Q: What surface does this minibinder cover on its target, the large ribosomal subunit protein uL22c from asterids?

Target sequence: MLNKRERDVYALGRYIAMSAHKARRVINQINGRSYAETLMILDLIPYRAAYPILKLVYSAAANAGLVLGSNKDNLIISKAEVNGGTTVKKFKPRARARGHNYPIKRPTCHIKIVVKDISF

Starting binder: PQSFAEIRADVQAERRVVREMTRRHGLTADEGEDIIDAFDVSDAELRRMTDEDVDRLVARARRRAAQ

A model of the two together, with the target as the first chain:
């Protein structure tokens, strides 16, 4: 019986400027999808939420090319994980309200994107 | 997993709410997204939010900021 266990190929993002909750909303849409489908989904999602995750997907695919010699057409997002990070309290000046601060907390998260080559 | 149409509908619902925050309350798109995130507003909630619901959410955010 042959065991086709390959090494995990991944990209890791730390201190991404969105909550774990929002990141999971995006990540749940791409888990288990092909690389091509993932790019199409991320294109639908607003730039602010999509771009950090898109960068990680590009990095994971590039790593798969380097480590496994993989064709992007054969890649799937095998695992996407989100962990909560440091919360940063932010104040946004409001010229309309003159001197009013808008201290909306800005949570961060850490995201790991794992890809797998399905041609094996 | 959701269909592409379902994903698009959820994105459009959030965009509509943020646009109303911008138009009615003078918020930037980033500020509107921060409010939605800070109060963990779900996609289902975003789809059913009326303009009055948006106004109440912005008022909640402003009260929290004033404290």
């Amino acid at each position: 019986m042959l065991n086709k266990r390959e090494r995990d190929v991944y990209a890791l993002g730390r201190y991404i400027a969105m909550s774990a909750h929002k990141a999971r909303r995006v990540i749940n849409q791409i888990n288990g999808r092909s690389y091509a489908e993932t790019l199409m989904i991320l294109d639908l999602i607003p730039y602010r939420a999509a771009y950090p995750i898109l960068k990680l997907v590009y990095s994971a695919a590039a790593n798969a090319g380097l480590v496994l010699g993989s064709n992007k057409d054969n890649l799937i997002i095998s695992k996407a994980e989100v962990n909560g990070g440091t919360t940063v309290k932010k104040f946004k000046p409001r010229a309309r309200a003159r001197g009013h601060n808008y201290p909306i907390k800005r949570p961060t998260c850490h995201i790991k994107i794992v890809v797998k080559d399905i041609s094996f | 997993p959701q269909s592409f149409a379902e994903i698009r509908a959820d994105v459009q619902a959030e965009r509509r709410v943020v646009r109303e925050m911008t138009r009615r309350h003078g918020l930037t798109a980033d500020e509107g997204e921060d409010i939605i995130d800070a109060f963990d507003v779900s996609d289902a909630e975003l789809r059913r939010m009326t303009d009055e619901d948006v106004d109440r959410l912005v008022a909640r955010a402003r009260r929290r900021a004033a404290q």

A: Its first helix lies across a nonpolar patch formed by the target's M40, I41, I45 and P46. Acidic binder residues face the target's basic K22, R25 and R48, and the second and fourth helices reach a target loop around R94 to R106. All structures and outcomes here are computed, and none is confirmed by experiment.

Q: What happens with V to W at position 11 of the binder?

A: The swap is predicted to stabilize the complex greatly. In the first helix, valine touches only the target's I45 and P46. Tryptophan keeps those, reaches target R25, V26 and Q29, and hydrogen-bonds to Q29, so its broad ring probably fills space that valine leaves open. This becomes the parent sequence, the best design so far, on which the next step builds.

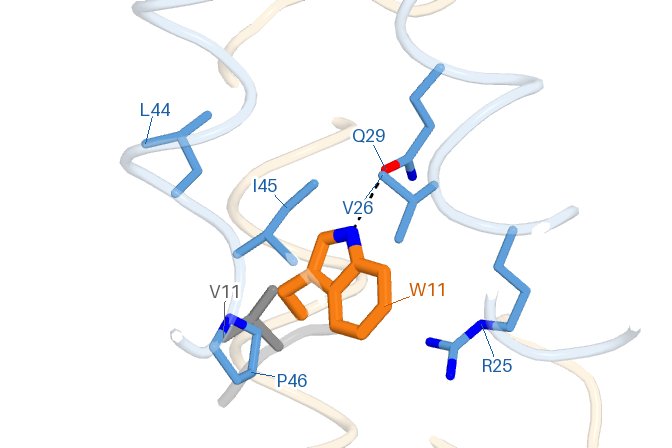
V to W at position 11, with the old side chain gray, the new one orange, and target R25, V26, Q29, L44, I45 and P46 blue. Only one of the repeated predictions is pictured each time, with dashes for its possible hydrogen bonds; the discussion ignores those that don't recur across predictions.

Q: And D to Q at position 43?

A: The prediction is essentially unchanged, so the parent sequence stays. This third-helix residue trades a salt bridge to target R25 for a hydrogen bond and packing with the same arginine, which may be a roughly even exchange.

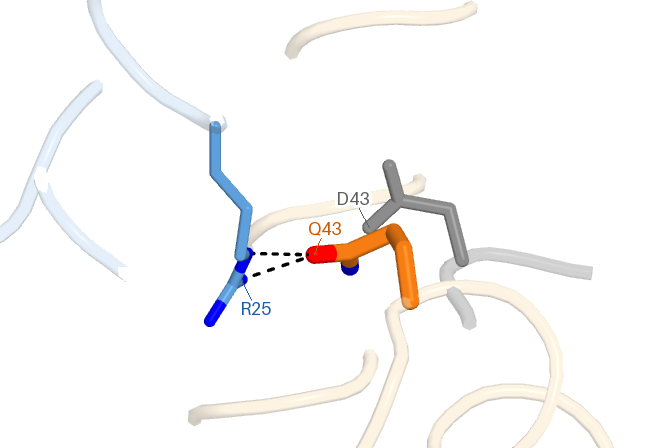
D to Q at position 43, beside target R25.

Q: What about D to L at position 10, E to R at 14, A to V at 29 and E to F at 33, all together?

A: The calculation strongly disfavors the set, and it is dropped. None of the new side chains can be placed reliably. In the parent sequence, E14 pairs with target R25, and E33 with target K22 and R48. Removing both acids and adding a positive charge plausibly suits this basic surface poorly, though no single swap can be blamed.

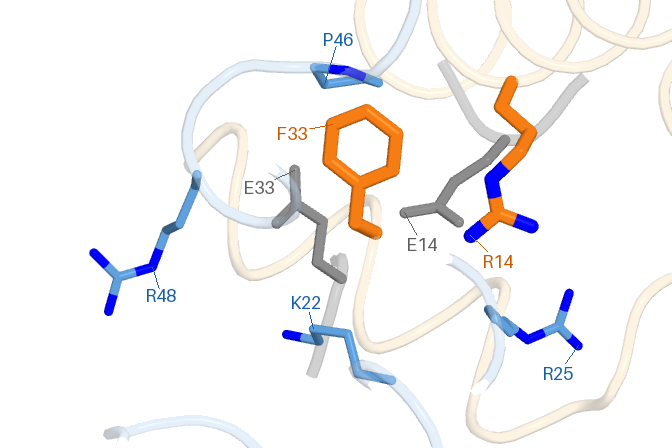
E to F at position 33 and E to R at position 14, with target K22, R25, P46 and R48.

Q: How does D to E at position 30 fare?

A: It is favored by the calculation and joins the parent sequence. In the second helix, aspartate forms a salt bridge with target R48, whereas the longer glutamate rests against that residue. The contacts alone do not explain the gain.

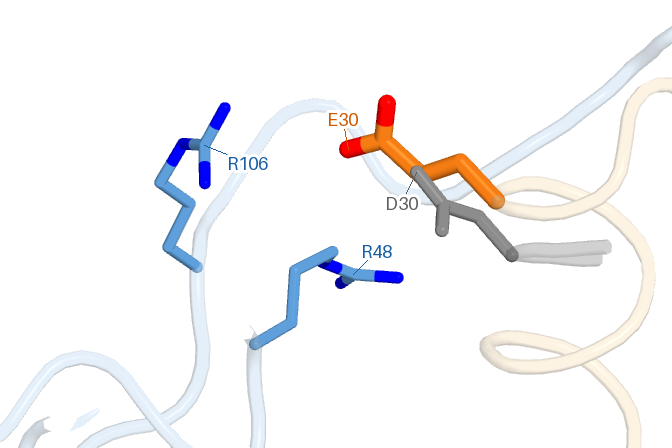
D to E at position 30, near target R48 and R106.

Q: What does H to F at position 25 do?

A: It makes no appreciable predicted difference and is not kept. Neither side chain at this first-helix position stays in contact with the target, which fits the neutral result.

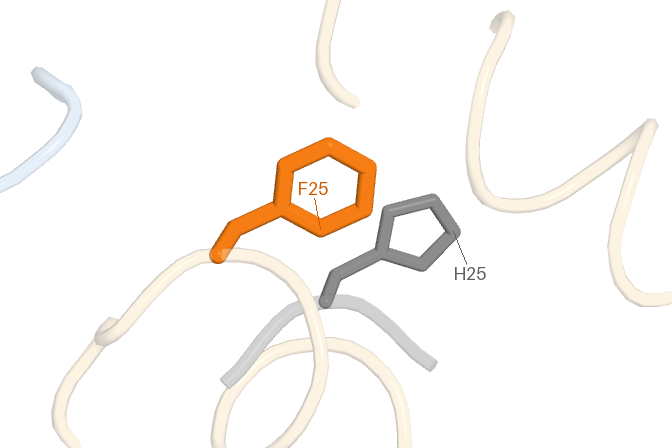
H to F at position 25, with no target residue close enough to draw.

Q: Suppose a step combines F to D at position 4, I to F at 7, W to V at 11 and D to A at 43?

A: That is predicted to destabilize the complex severely, so the parent sequence stands. The variant has no dependable placement. Beforehand, F4 lies against target E37, M40 and I41, and I7 against target Q29, I41 and L44. Altering both while removing the W11 ring and the D43 charge probably disrupts much of the interface, but the effects cannot be separated here.

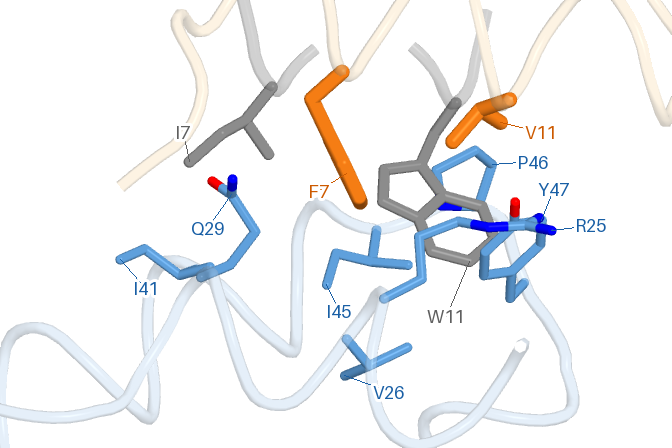
W to V at position 11 and I to F at position 7, with target R25, V26, Q29, I41, I45, P46 and Y47.

Q: And F to S at position 4, D to P at 37, A to I at 38 and R to K at 62?

A: These are heavily disfavored by the calculation and discarded, with the binder's position left uncertain. Serine lacks the nonpolar ring of F4. Proline cannot reproduce the salt bridge from D37 to target K22 and may distort the second helix. Either could matter, while A38 and R62 have little or no contact to lose.

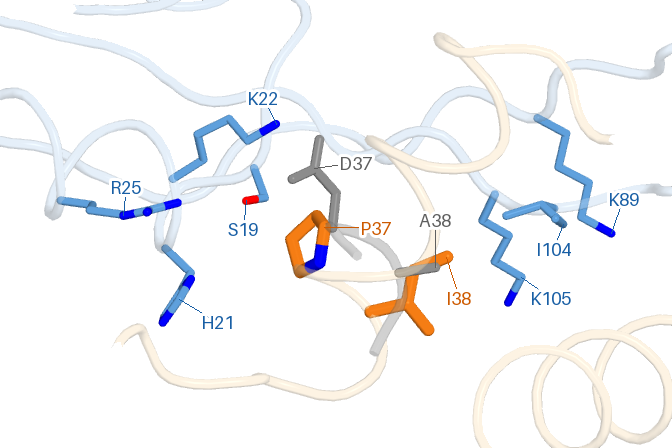
D to P at position 37 and A to I at position 38, with target residues including S19, H21, K22 and K89.

Q: What comes of Q to M at position 2?

A: The calculation disfavors it, and glutamine stays. Both residues, in the binder's opening loop, make a backbone hydrogen bond to target R33. The binder shifts on the target, but that preserved contact gives no reason for the loss.

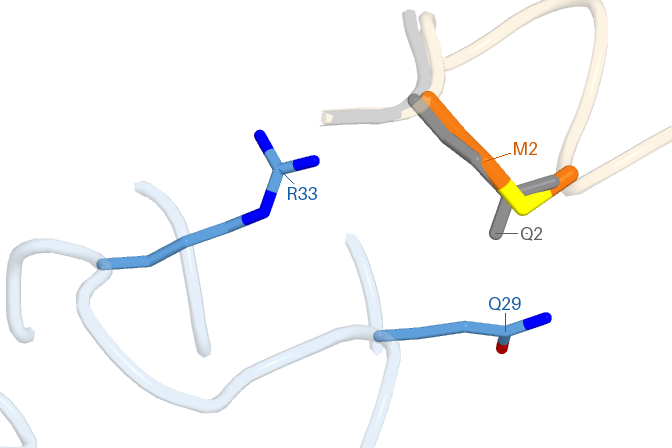
Q to M at position 2, near target Q29 and R33.

Q: How about F to W at position 4, I to P at 7, D to L at 34 and D to L at 37?

A: A large destabilization is predicted, and nothing is carried forward. No trustworthy arrangement emerges. Proline may break the first helix, and the leucines cannot form the salt bridges that D34 makes to target R48 and D37 to target K22. Which swap matters most is unresolved.

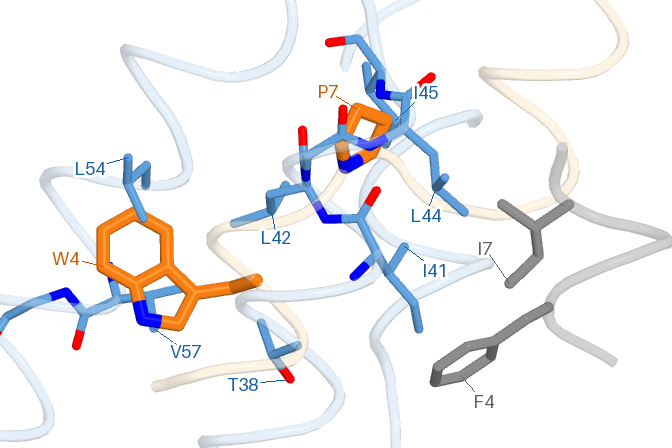
F to W at position 4 and I to P at position 7, laid onto the earlier design's pose, with target residues including I41, L44 and I45.

Q: What if the only swap is W to V at position 11?

A: On its own it is strongly disfavored by the calculation, so tryptophan remains. With valine, the binder no longer settles convincingly on the target. This isolates position 11 and suggests that the ring's reach to target R25, V26 and Q29 anchors the first helix.

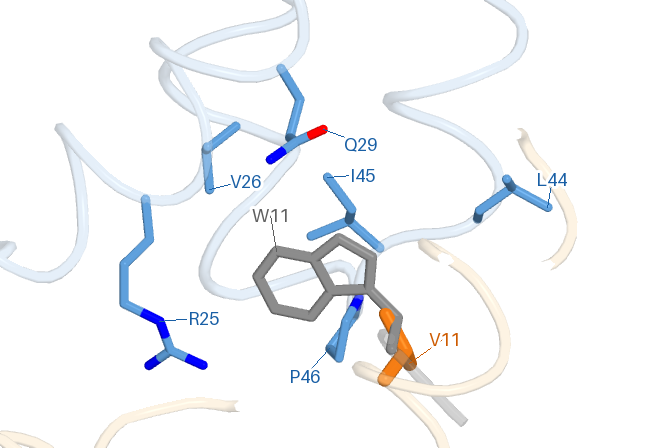
W to V at position 11, among target R25, V26, Q29, L44, I45 and P46.

Q: What about D to W at position 34, I to Y at 35, I to L at 36 and V to Y at 41?

A: Together they are predicted to stabilize the complex, and all four enter the parent sequence. In the second helix, position 34 gives up its salt bridge to target R48 and lays tryptophan against target F91, P103 and R106. Y35 now grazes target N101, L36 loses isoleucine's faint contacts, and loop position 41 keeps its backbone hydrogen bond to target H21.

The binder also shifts: its R15 gains contacts with target L44 and P46, while its E33 loses a salt bridge to target K22. Aromatic packing against the target loop is a plausible contributor, but the credit belongs to the group.

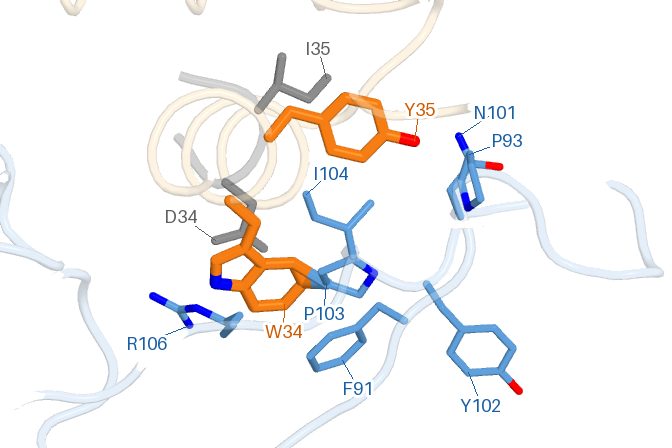
D to W at position 34 and I to Y at position 35, with target residues including F91, N101, P103 and R106.

Q: How does E to D at position 14 turn out?

A: It is sharply disfavored by the calculation and left behind. From the first helix, glutamate forms salt bridges with target K22 and R25, while the aspartate variant cannot be positioned with confidence. The charge is the same, so the shorter reach or aspartate's weaker helix preference may be responsible.

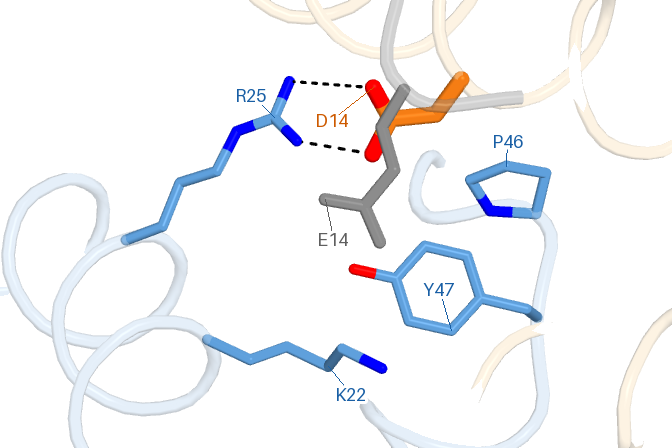
E to D at position 14, with target K22, R25, P46 and Y47.

Q: And Q to Y at position 2?

A: This is predicted to destabilize the complex greatly, so Q2 is retained. The backbone bond to target R33 survives, but a hydrogen bond to target Q29, present in this parent sequence, gives way to packing. Since methionine also loses ground, the site may prefer a polar amide to a more hydrophobic side chain.

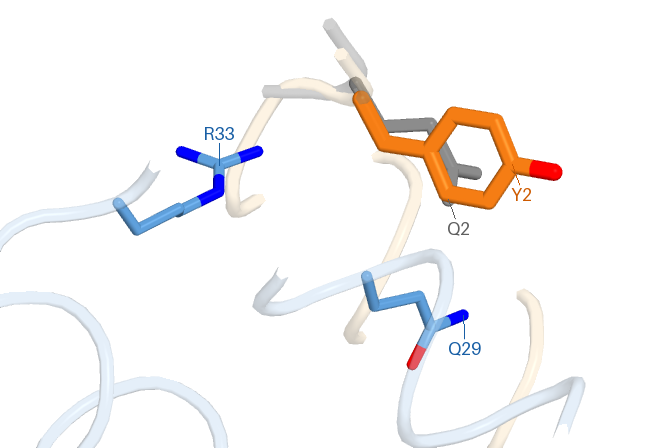
Q to Y at position 2, near target Q29 and R33.

Q: What does W to V at position 11 do in the current parent sequence?

A: Again the calculation strongly disfavors it, and W11 stays. Without the ring's packing and its hydrogen bond to target Q29, the placement becomes unreliable. The swaps at positions 34, 35, 36 and 41 apparently cannot compensate.

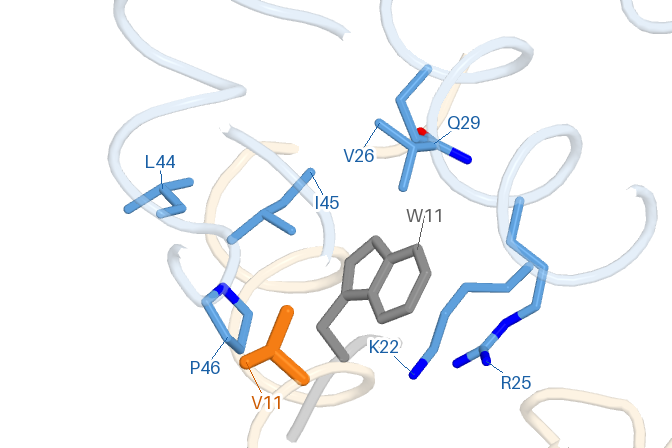
W to V at position 11, with target K22, R25, V26, Q29, L44, I45 and P46.

Q: What about T to L at position 28?

A: Destabilization is predicted, and the swap is not adopted. Threonine in this binder loop only brushes target H100, and leucine brushes target R94 as well. Such faint contacts leave the result unexplained.

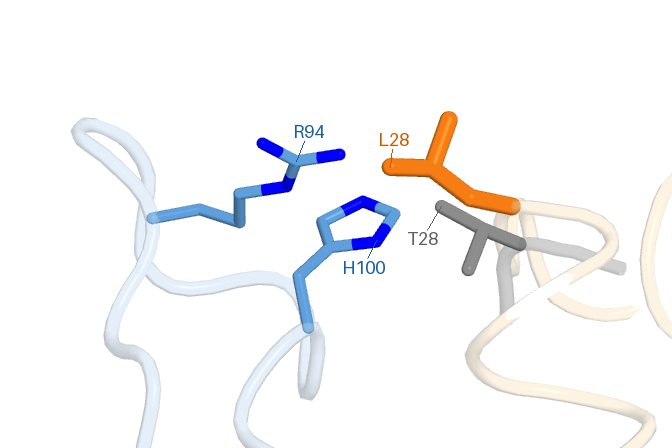
T to L at position 28, near target R94 and H100.

Q: And A to W at position 65?

A: It is disfavored by the calculation, so alanine remains. In the fourth helix, alanine sits against target I104. Tryptophan meets target K105 instead, as the binder's W34 now also does. A small side chain may simply fit better beside this loop.

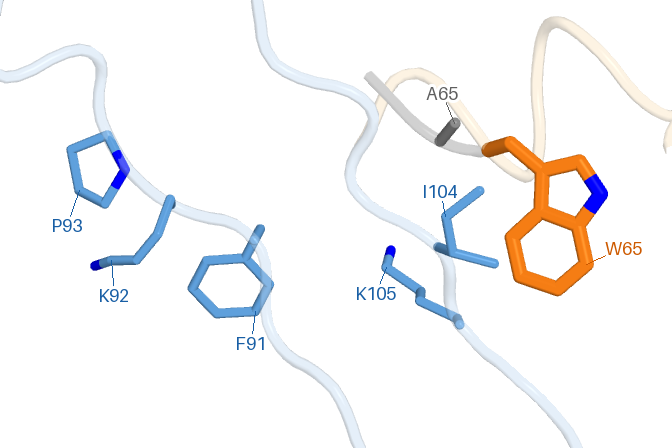
A to W at position 65, with target F91, K92, P93, I104 and K105.

Q: How does a step with Y to H at position 35, Y to R at 41, S to R at 42 and R to I at 62 fare?

A: The combination is predicted to destabilize the complex severely and is set aside. It yields no reliable geometry. Isoleucine removes a positive charge close to target R94, but two arginines enter the binder loop beside target H21. Repulsion from the basic surface there is possible, though the swaps are not tested separately.

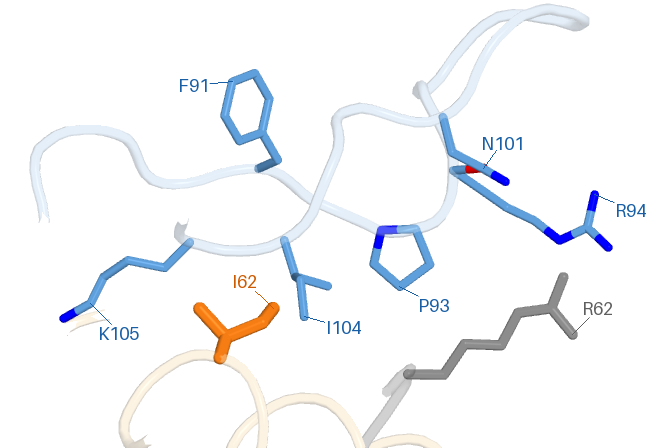
R to I at position 62, laid onto the earlier design's pose, with target residues including F91, R94 and I104.

Q: What happens with D to K at position 37?

A: The calculation disfavors it by a wide margin, and aspartate is kept. From the second helix, D37 hydrogen-bonds to the backbone and side chain of target S19 and lies against target K22. The lysine variant has no clear placement, probably because lysine cannot accept those bonds and brings like charges together.

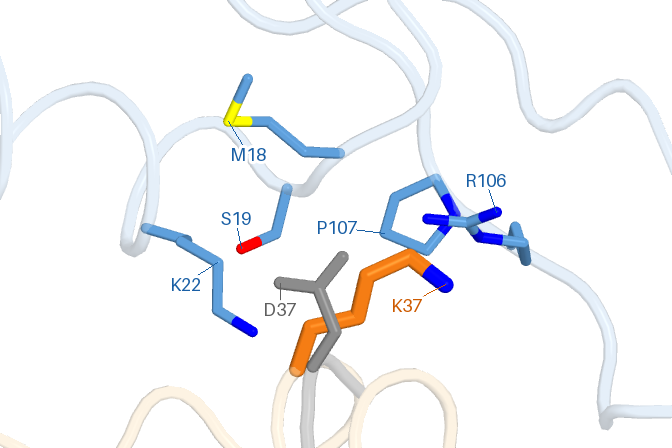
D to K at position 37, laid onto the earlier design's pose, with target M18, S19, K22, R106 and P107.

Q: Which design comes out best overall?

A: The one carrying W11, E30, W34, Y35, L36 and Y41. The calculation favors it strongly over the start, and its interface is predicted with confidence.

Final binder: PQSFAEIRADWQAERRVVREMTRRHGLTAEEGEWYLDAFDYSDAELRRMTDEDVDRLVARARRRAAQ

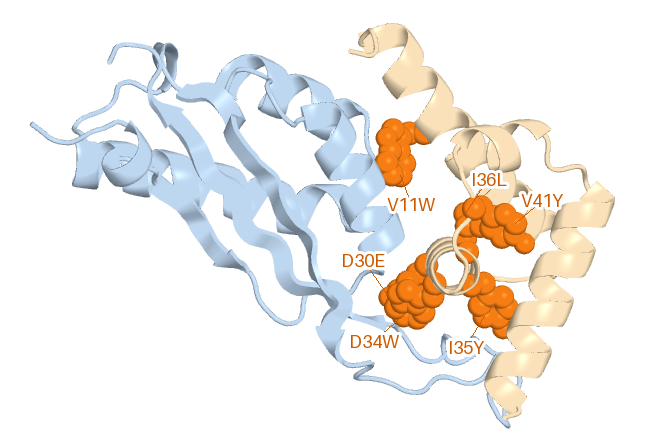
The whole final complex, with the target pale blue, the binder pale orange, and side chains that differ from the start as orange spheres.

Q: So what does this target want from a binder?

A: The predictions favor tryptophan at binder position 11, spanning target R25, V26, Q29, I45 and P46. They also favor well-placed acids, with glutamate at 14 reaching target K22 and R25 and aspartate at 37 meeting target S19. Glutamine at 2, threonine at 28, glutamate at 30 and alanine at 65 each beat the alternatives tried.

Nonpolar F4 and I7 cover the patch around target I41, and W34 covers target F91 and P103, although these positions are only varied in combined steps. The predictions argue against shrinking position 11 to valine, shortening the acid at 14 or reversing the charge at 37 and, less directly, against prolines in the contacting helices or extra positive charge facing the target's basic surface.